The binder covers a surface made of the target's N-terminal tail, one face of a helix, and a short strand with its neighbouring loops. The target is a DUF2591 domain-containing protein from Aliikangiella coralliicola, and the binder is an antibody Fv. All structures and binding changes here come from computation, and none has been measured.

Target: MGGLVMSYTQEQLEAMSDYEINRLVADNENVDYDIFHHIDAECTIHDVNDQSEINYCNNPAQIMPIALGSRIGSAWSYFEGISDYWKAKGSTQRKPGPFVRFESISKDDPYRAICIVYLLMQGDE

Starting binder: VH: EVQLQQSGAELVKAGASVKLSCPASGLTLTNRVIHWVKQRPEQGLEWIGRINPGNGNTKFDPKFQGKATITADTSSNTAYLQLSSLTSEDTAVYYCARQFRGSLDYWGQGTTLTVSS VL: DIQMTQSSSSFSVSLGDRVTITCKATEDLHDALAWYQQKPGSAPRLLISGATNLQTGVPSRFSGSGSGKDYTLSITSLQTEDVATYYCQQGLGPVWTFGGGTKLEIK

Predicted structure:
């Protein structure tokens, strides 16, 4: 089975669409999918086995088990006079070496931020 | 180890039909989409169609509608390509291949079909 | 039905060259683009999926780039084993299509 041989910077991942992020998460989870094009909308991806939509960025049932398995946490953050947001955090440890920490933010829920942290952690391994 | 062990070369008369087989080992077809690809001598690759063996759904390139039928038998873990009303234009190598990540990551060795008059 | 065009059917190349093979689609592929290598007498081999994702076991001198309708396969420092025909393929579906192929020949 062929695998992925690449990693992305945080800036690159944060610039991607949900479609692109969902595809990368599926690839790293070894989930096979079909891509559907929609007129005037983002592409969607669907599990080949049951044709259900794969949408880690917006579906907690899909991303939260991955977050738990990867020890990725998230929290609501608010500072007076500054926009509020969700922040996701994860880390990897290089041995020998320091922990490498990853974080990302999202506005209305943590799910896309969790996806980005997950992908940053996959690229560091 | 994944293998798509395609059937041997076929020599068939024009006007007849043929059924090419693609038995799989090292994978269970109910979990994988299988594609068929045609390559005429000294020419490029042509996508014929695919099957999802888990539900039997197929898709075809329109130019193969009425020419090609794709089936799968999950009990024998085998995909099939049937070609009808054979002409010399059907003389080609036919590959089966597995879908993964929107691509064809594993290919059978191909079956050479020769259509004689 | 999405059409895929590889503008050059063949290139004459020398060992060590940087080689660039292009593929153009009639519609935005949203990076649903793969590259294959085929040597005479053998089945195609997947090199790159998702426009840029190098498959395991494929030498790092291969890379993919591009977006939208325009995609490129690059080979840095061409080796003798890289002499082959290269195909692009769109996987946006439901109907998949291949480009016409680009053959590399040693001059």
């Amino acid at each position: 089975m062929g695998g992925l041989v690449m990693s992305y910077t945080q800036e690159q991942l944060e610039a991607m669409s949900d479609y692109e992020i969902n595809r990368l998460v599926a690839d790293n989870e070894n989930v096979d999918y079909d891509i559907f094009h929609h007129i005037d909308a983002e592409c969607t991806i669907h599990d080949v086995n049951d044709q259900s939509e794969i949408n880690y960025c917006n579906n907690p049932a899909q991303i939260m088990p991955i977050a738990l398995g990867s020890r990725i946490g998230s929290a609501w953050s608010y500072f007076e006079g500054i926009s509020d947001y969700w922040k996701a955090k994860g880390s990897t440890q290089r041995k020998p070496g320091p922990f490498v920490r990853f974080e990302s933010i999202s506005k209305d829920d943590p799910y896309r931020a969790i996806c980005i942290v997950y992908l940053l952690m996959q690229g560091d391994e | 180890e994944v293998q798509l062990q395609q059937s041997g070369a076929e020599l068939v008369k024009a006007g007849a039909s043929v059924k090419l087989s693609c038995p799989a080992s090292g994978l269970t077809l109910t979990n994988r989409v299988i594609h068929w690809v045609k390559q005429r001598p000294e020419q490029g690759l042509e996508w014929i169609g695919r099957i999802n063996p888990g539900n039997g759904n197929t898709k075809f390139d329109p130019k193969f509608q009425g020419k090609a039928t794709i089936t799968a038998d999950t009990s024998s873990n085998t995909a099939y390509l049937q070609l009808s009303s054979l002409t010399s234009e059907d003389t080609a190598v036919y590959y089966c291949a597995r879908q993964f990540r929107g691509s064809l990551d594993y290919w059978g060795q191909g079956t050479t079909l020769t259509v004689s008059s | 039905d999405i059409q895929m065009t590889q503008s050059s059917s063949s290139f004459s190349v020398s060992l060590g060259d940087r080689v660039t093979i292009t593929c153009k689609a009639t519609e935005d592929l949203h990076d649903a683009l793969a590259w294959y290598q085929q040597k005479p007498g053998s089945a195609p081999r997947l090199l790159i999926s998702g426009a840029t994702n190098l498959q395991t076991g494929v030498p790092s001198r291969f890379s993919g780039s591009g977006s939208g309708k325009d995609y490129t396969l690059s080979i840095t420092s061409l080796q003798t084993e890289d002499v082959a025909t290269y195909y692009c393929q769109q996987g946006l579906g439901p109907v998949w299509t291949f480009g016409g192929g680009t053959k590399l020949e040693i001059k």

Heavy- and light-chain residues carry H: and L:, numbered sequentially along each chain. Target residues have no prefix. At the start, the heavy chain meets D27, N30, Y33, D34 and V48, while the light chain covers the tail, Y19 and R23 on the helix, and I35, H37 and C43.

It seems from the prediction that the H:Q99→R variant binds far less strongly than the starting design. This CDR-H3 glutamine hydrogen-bonds to the backbone of Y33. The arginine variant has no reliable placement on the target, perhaps because the longer side chain fits poorly against the strand.

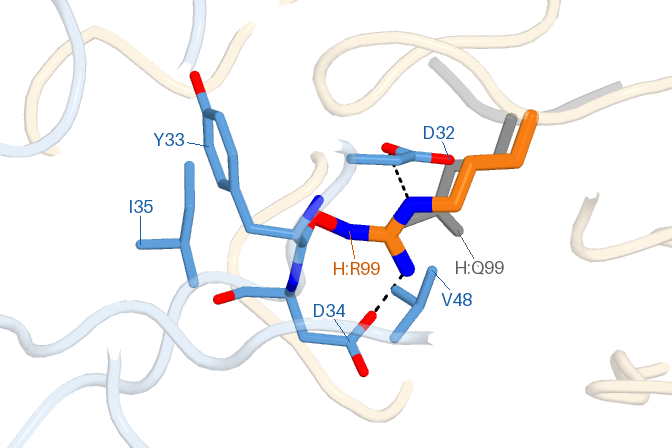
H:Q99→R near D32, Y33 and D34, with the old side chain gray, the new one orange and target residues blue. The close-ups each come from a single predicted structure, whose polar contacts are dashed; the description keeps to bonds found in a majority of the models.

After L:G50→R, the binder is expected to bind about as before. The CDR-L2 glycine only grazes R23. Arginine lies against R23 and L24 and forms a salt bridge with D27, but repulsion from R23 may cancel the benefit.

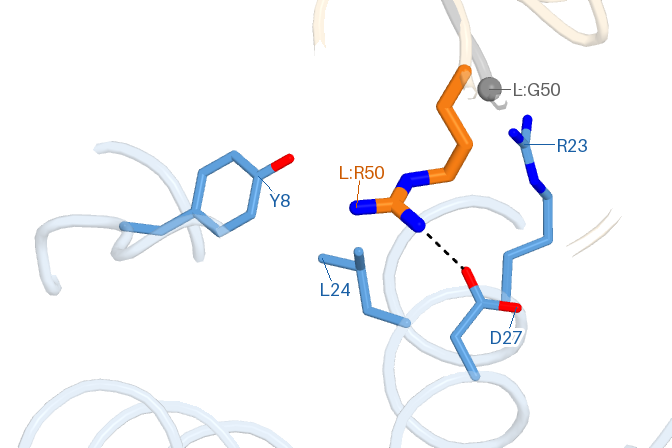
L:G50→R with R23, L24 and D27.

In the presence of H:R98→M, predicted binding is enhanced. Neither residue, at the base of CDR-H3, keeps steady contact with the target. Elsewhere, H:R101 gains a hydrogen bond to the G2 backbone, and the L:D31 backbone gains one to R23. The effect is presumably indirect, perhaps through the loop's shape. This variant becomes the running best.

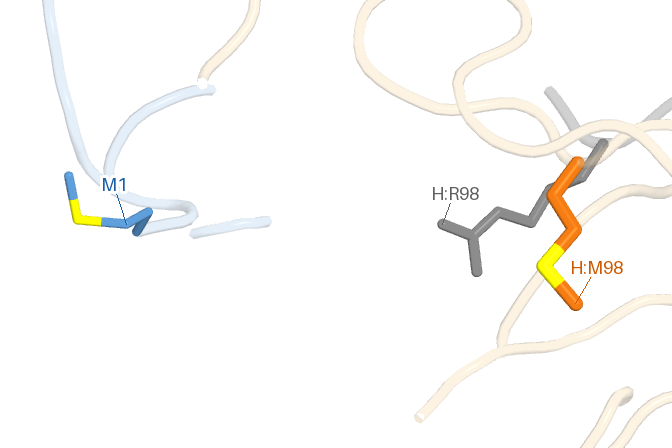
H:R98→M with M1.

Summary for L:N53→R: a neutral change in predicted binding. In the running best, this CDR-L2 asparagine rests against M6. Arginine instead reaches L24 and forms a salt bridge with D27, apparently an even trade of tail contact for helix contact. The asparagine stays.

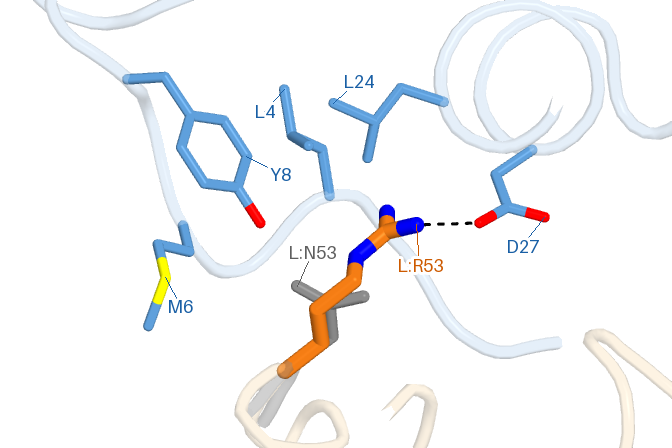
L:N53→R with M6, L24 and D27.

The H:R50→W variant seems, as modelled, to bind far less strongly than the running best. The CDR-H2 arginine forms a salt bridge with D34. Tryptophan is bulky and cannot supply that charge, and no convincing complex emerges.

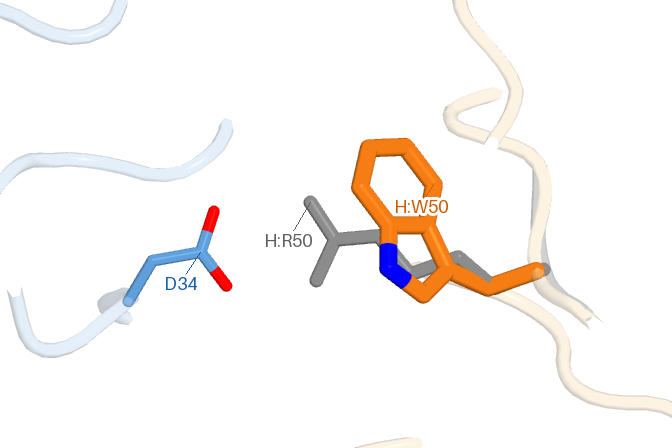
H:R50→W laid onto the earlier design's pose, with D34.

After L:L92→F, the binder is predicted to bind much more loosely. The CDR-L3 leucine makes a hydrophobic contact with I35, whereas the phenylalanine variant finds no dependable pose. A rigid ring may be the wrong shape for this spot.

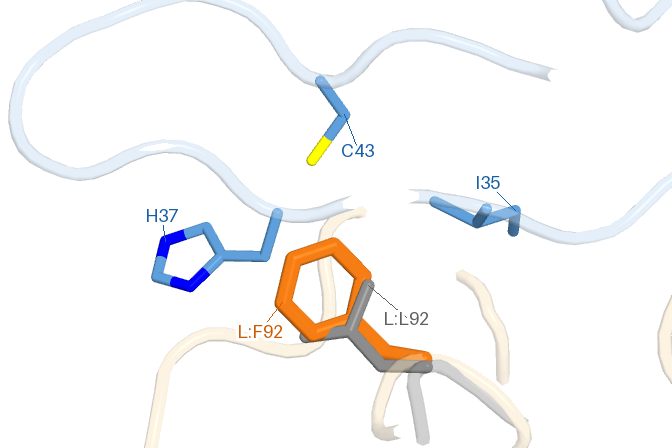
L:L92→F laid onto the earlier design's pose, with I35, H37 and C43.

With H:F100→R, computed binding is greatly enhanced. The CDR-H3 phenylalanine leans on N30. Arginine keeps that contact and adds a salt bridge with D32, which suggests that this polar, acidic patch suits a long cation better than an aromatic ring. L:H30 also gains a hydrogen bond to H37 and L:L54 settles against V5, although H:R101 loses its bond to the D27 backbone. The substitution joins H:R98→M in the running best.

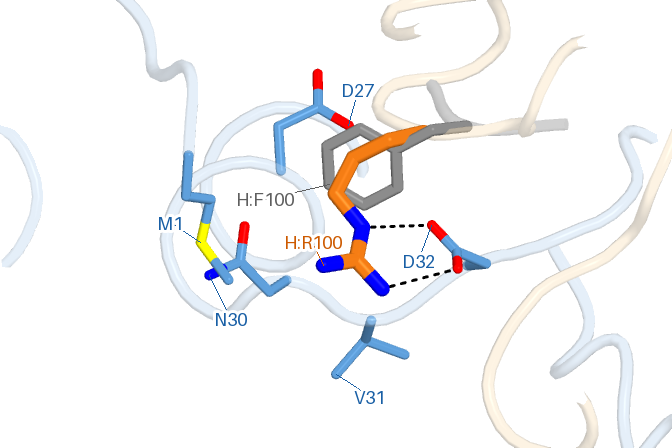
H:F100→R with D27, N30 and D32.

Summary for H:R101→K: a predicted setback. This CDR-H3 arginine bridges tail and helix, hydrogen-bonding to the G2 backbone and lying against G3, L4 and D27. Lysine keeps only the D27 contact. The light chain also loses its L4 contact and its hydrogen bonds to V5 and H37. Since the charge is unchanged, arginine's reach and flat guanidinium group probably matter.

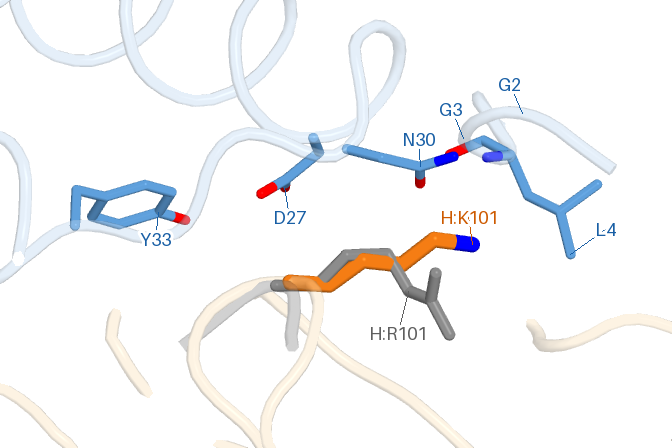
H:R101→K with G2, G3, L4 and D27.

Made on the current running best, H:Q99→R is predicted to bind less strongly. This time there is a pose, in which arginine trades the hydrogen bond to the Y33 backbone for packing on Y33 and a salt bridge with D32. H:R32 and H:V33 also engage D32, but H:R100 loses both D32 and N30, and H:R101 leaves D27. In both backgrounds, arginine appears to upset the fit that glutamine gives CDR-H3.

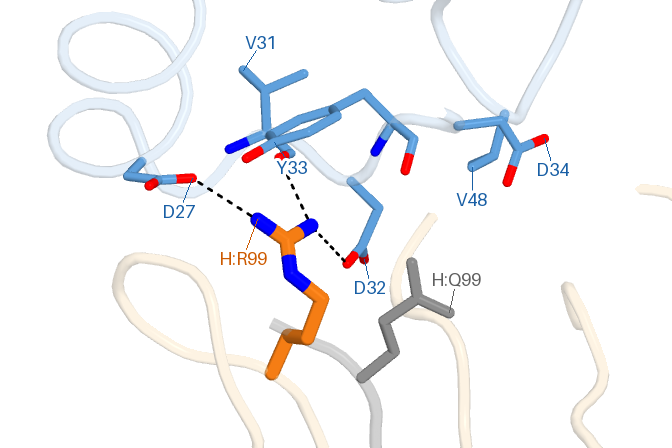
H:Q99→R with D27, D32 and Y33.

After H:R50→A, the binder is expected to bind far more loosely. The salt bridge with D34 is removed, and the binder cannot be placed with confidence. A small and a large replacement both fare badly, which points to the lost charge pair as the shared cause.

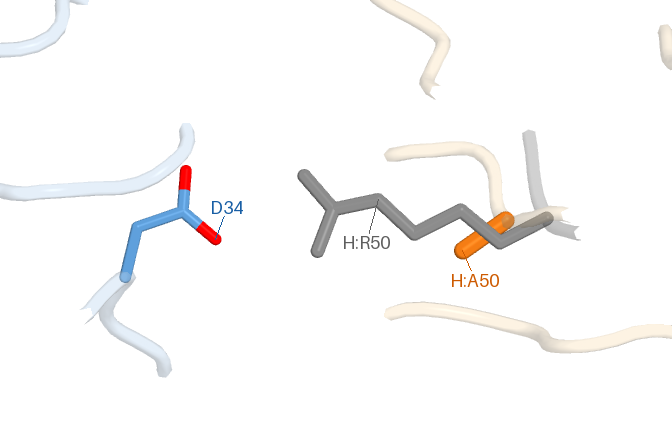
H:R50→A with D34.

In the presence of H:G102→R, modelled binding is sharply diminished. The CDR-H3 glycine just brushes Y33, and with arginine the pose becomes uncertain. There may be no room for a large side chain, or the loop may need glycine's backbone freedom.

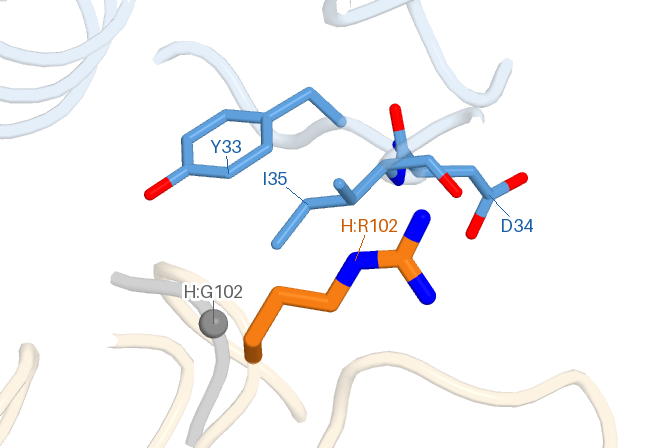
H:G102→R laid onto the earlier design's pose, with Y33, D34 and I35.

Summary for L:G50→Q: a setback in predicted binding. Where glycine hardly meets R23, glutamine lies against it and hydrogen-bonds to R23, D27 and Y33. H:R101 also gains a bond to N30. However, the L:D31 backbone loses its bond to R23, and L:L54 no longer packs against V5. As with arginine here, the new contacts seem to come at a price, and glycine stays.

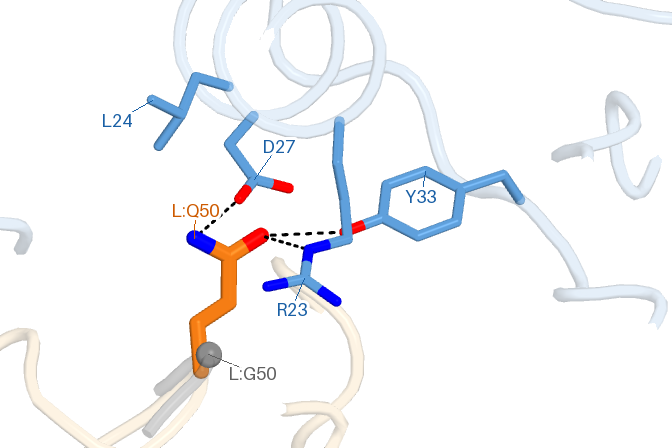
L:G50→Q with R23, D27 and Y33.

It seems that the L:S49→D variant binds far less strongly than the running best, by prediction. This framework serine, just before CDR-L2, lightly touches L4, while aspartate makes no lasting contact. L:T52 and L:N53 lose their hydrogen bonds to Y8, and L:H30 loses its bond to H37. New contacts with D34, N30 and H37 from other residues do not compensate. A carboxylate beside hydrophobic L4 may unsettle the tail.

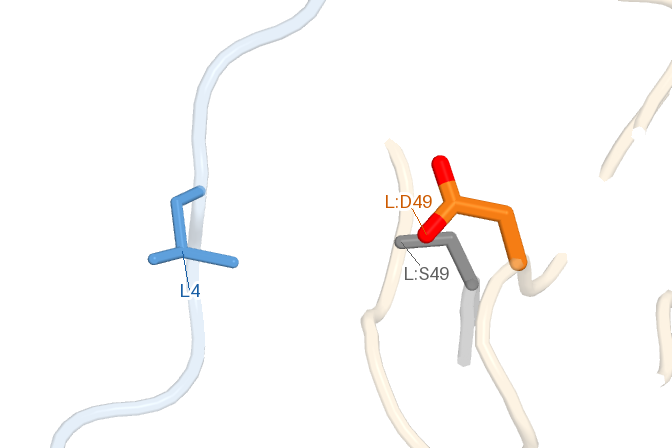
L:S49→D with L4.

After L:A32→T, predicted binding is much looser. The CDR-L1 alanine sits in slight contact with R23 and I35. Threonine presses against I35 and H:R101 gains a bond to N30, but the L:H30 bond to H37 and the L:L54 packing on V5 disappear. The branched side chain may shift the light chain on the target.

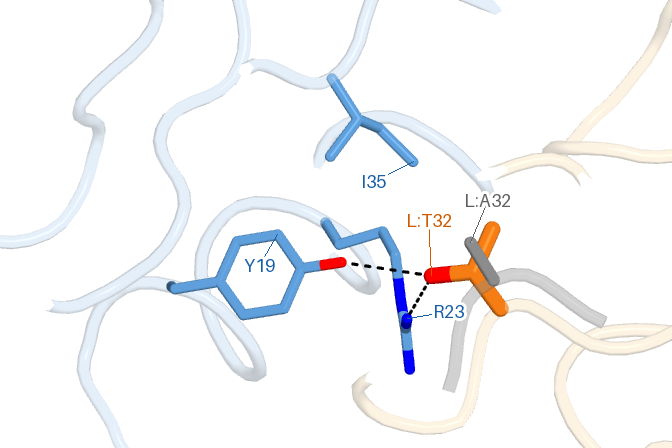
L:A32→T with R23 and I35.

In the presence of L:A32→G, computed binding is greatly diminished. Glycine skims R23 and I35 much as alanine does, and only the L:L54 packing on V5 is lost. The contacts do not explain so large a drop. Together with the threonine result, it suggests that a methyl group is the best fit here, possibly also steadying the loop.

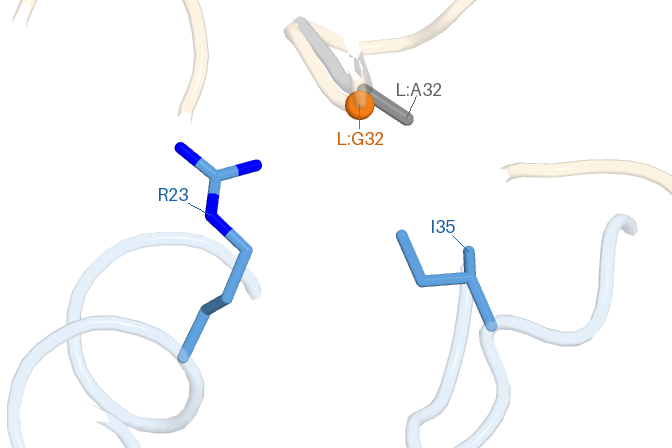
L:A32→G with R23 and I35.

Summary for H:Y106→R: a predicted setback. The tyrosine at the end of CDR-H3 lies against M1, whereas arginine holds no target residue steadily. H:R101 gains hydrogen bonds to N30 and the D27 backbone, and L:L92 reaches H37, without making up the difference. An aromatic ring is probably the better partner for methionine.

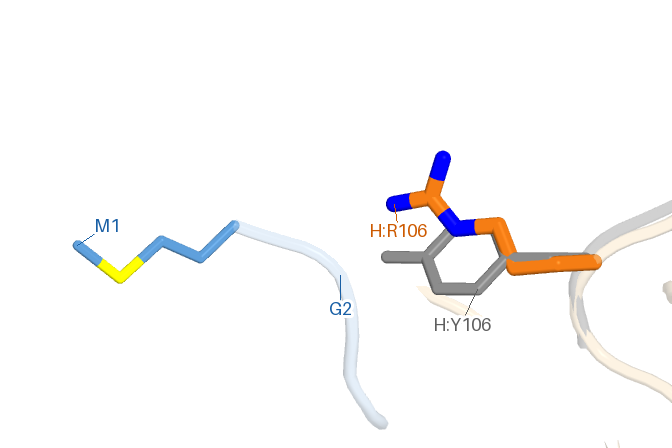
H:Y106→R with M1 and G2.

The best design overall carries H:R98→M/H:F100→R. Its interface is modelled with confidence, and it is predicted to bind far more strongly than the start.

Final binder: VH: EVQLQQSGAELVKAGASVKLSCPASGLTLTNRVIHWVKQRPEQGLEWIGRINPGNGNTKFDPKFQGKATITADTSSNTAYLQLSSLTSEDTAVYYCAMQRRGSLDYWGQGTTLTVSS VL: DIQMTQSSSSFSVSLGDRVTITCKATEDLHDALAWYQQKPGSAPRLLISGATNLQTGVPSRFSGSGSGKDYTLSITSLQTEDVATYYCQQGLGPVWTFGGGTKLEIK

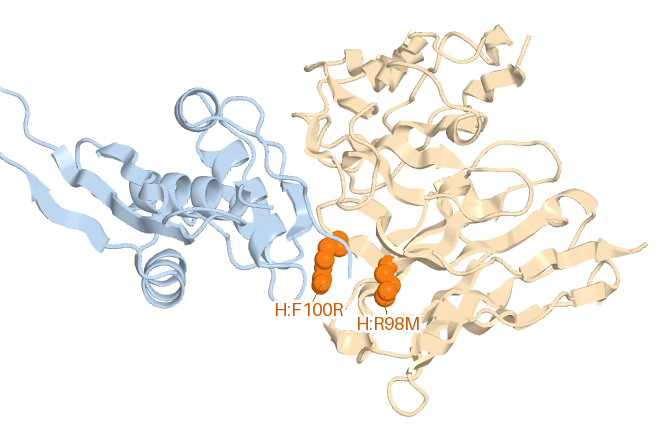
The final complex, with the target pale blue, the binder pale orange and the side chains that differ from the start as orange spheres.

The predictions favor arginines at particular places on this target: H:R50 paired with D34, H:R100 paired with D32, and H:R101 spanning the tail and D27, where lysine falls short. Behind them, they prefer methionine to arginine at H:98. They favor glutamine at H:99 for the Y33 backbone, leucine at L:92 for I35, and tyrosine at H:106 for M1. The better models also keep L:H30 against Y19, R23 and H37, and CDR-L2 along the tail from G3 to Y8, though most of those binder residues go untested.

Positions at the edge of contact are predicted to do best left small: glycine at H:102, alanine at L:32 and serine at L:49, with nothing gained by enlarging L:G50. The predictions argue against an acid beside L4, a phenylalanine at L:92, and adding arginine simply because the target is acidic. New salt bridges to D27 bring no computed gain, and the one to D32 helps from H:100 but not from H:99, where it displaces contacts already in place.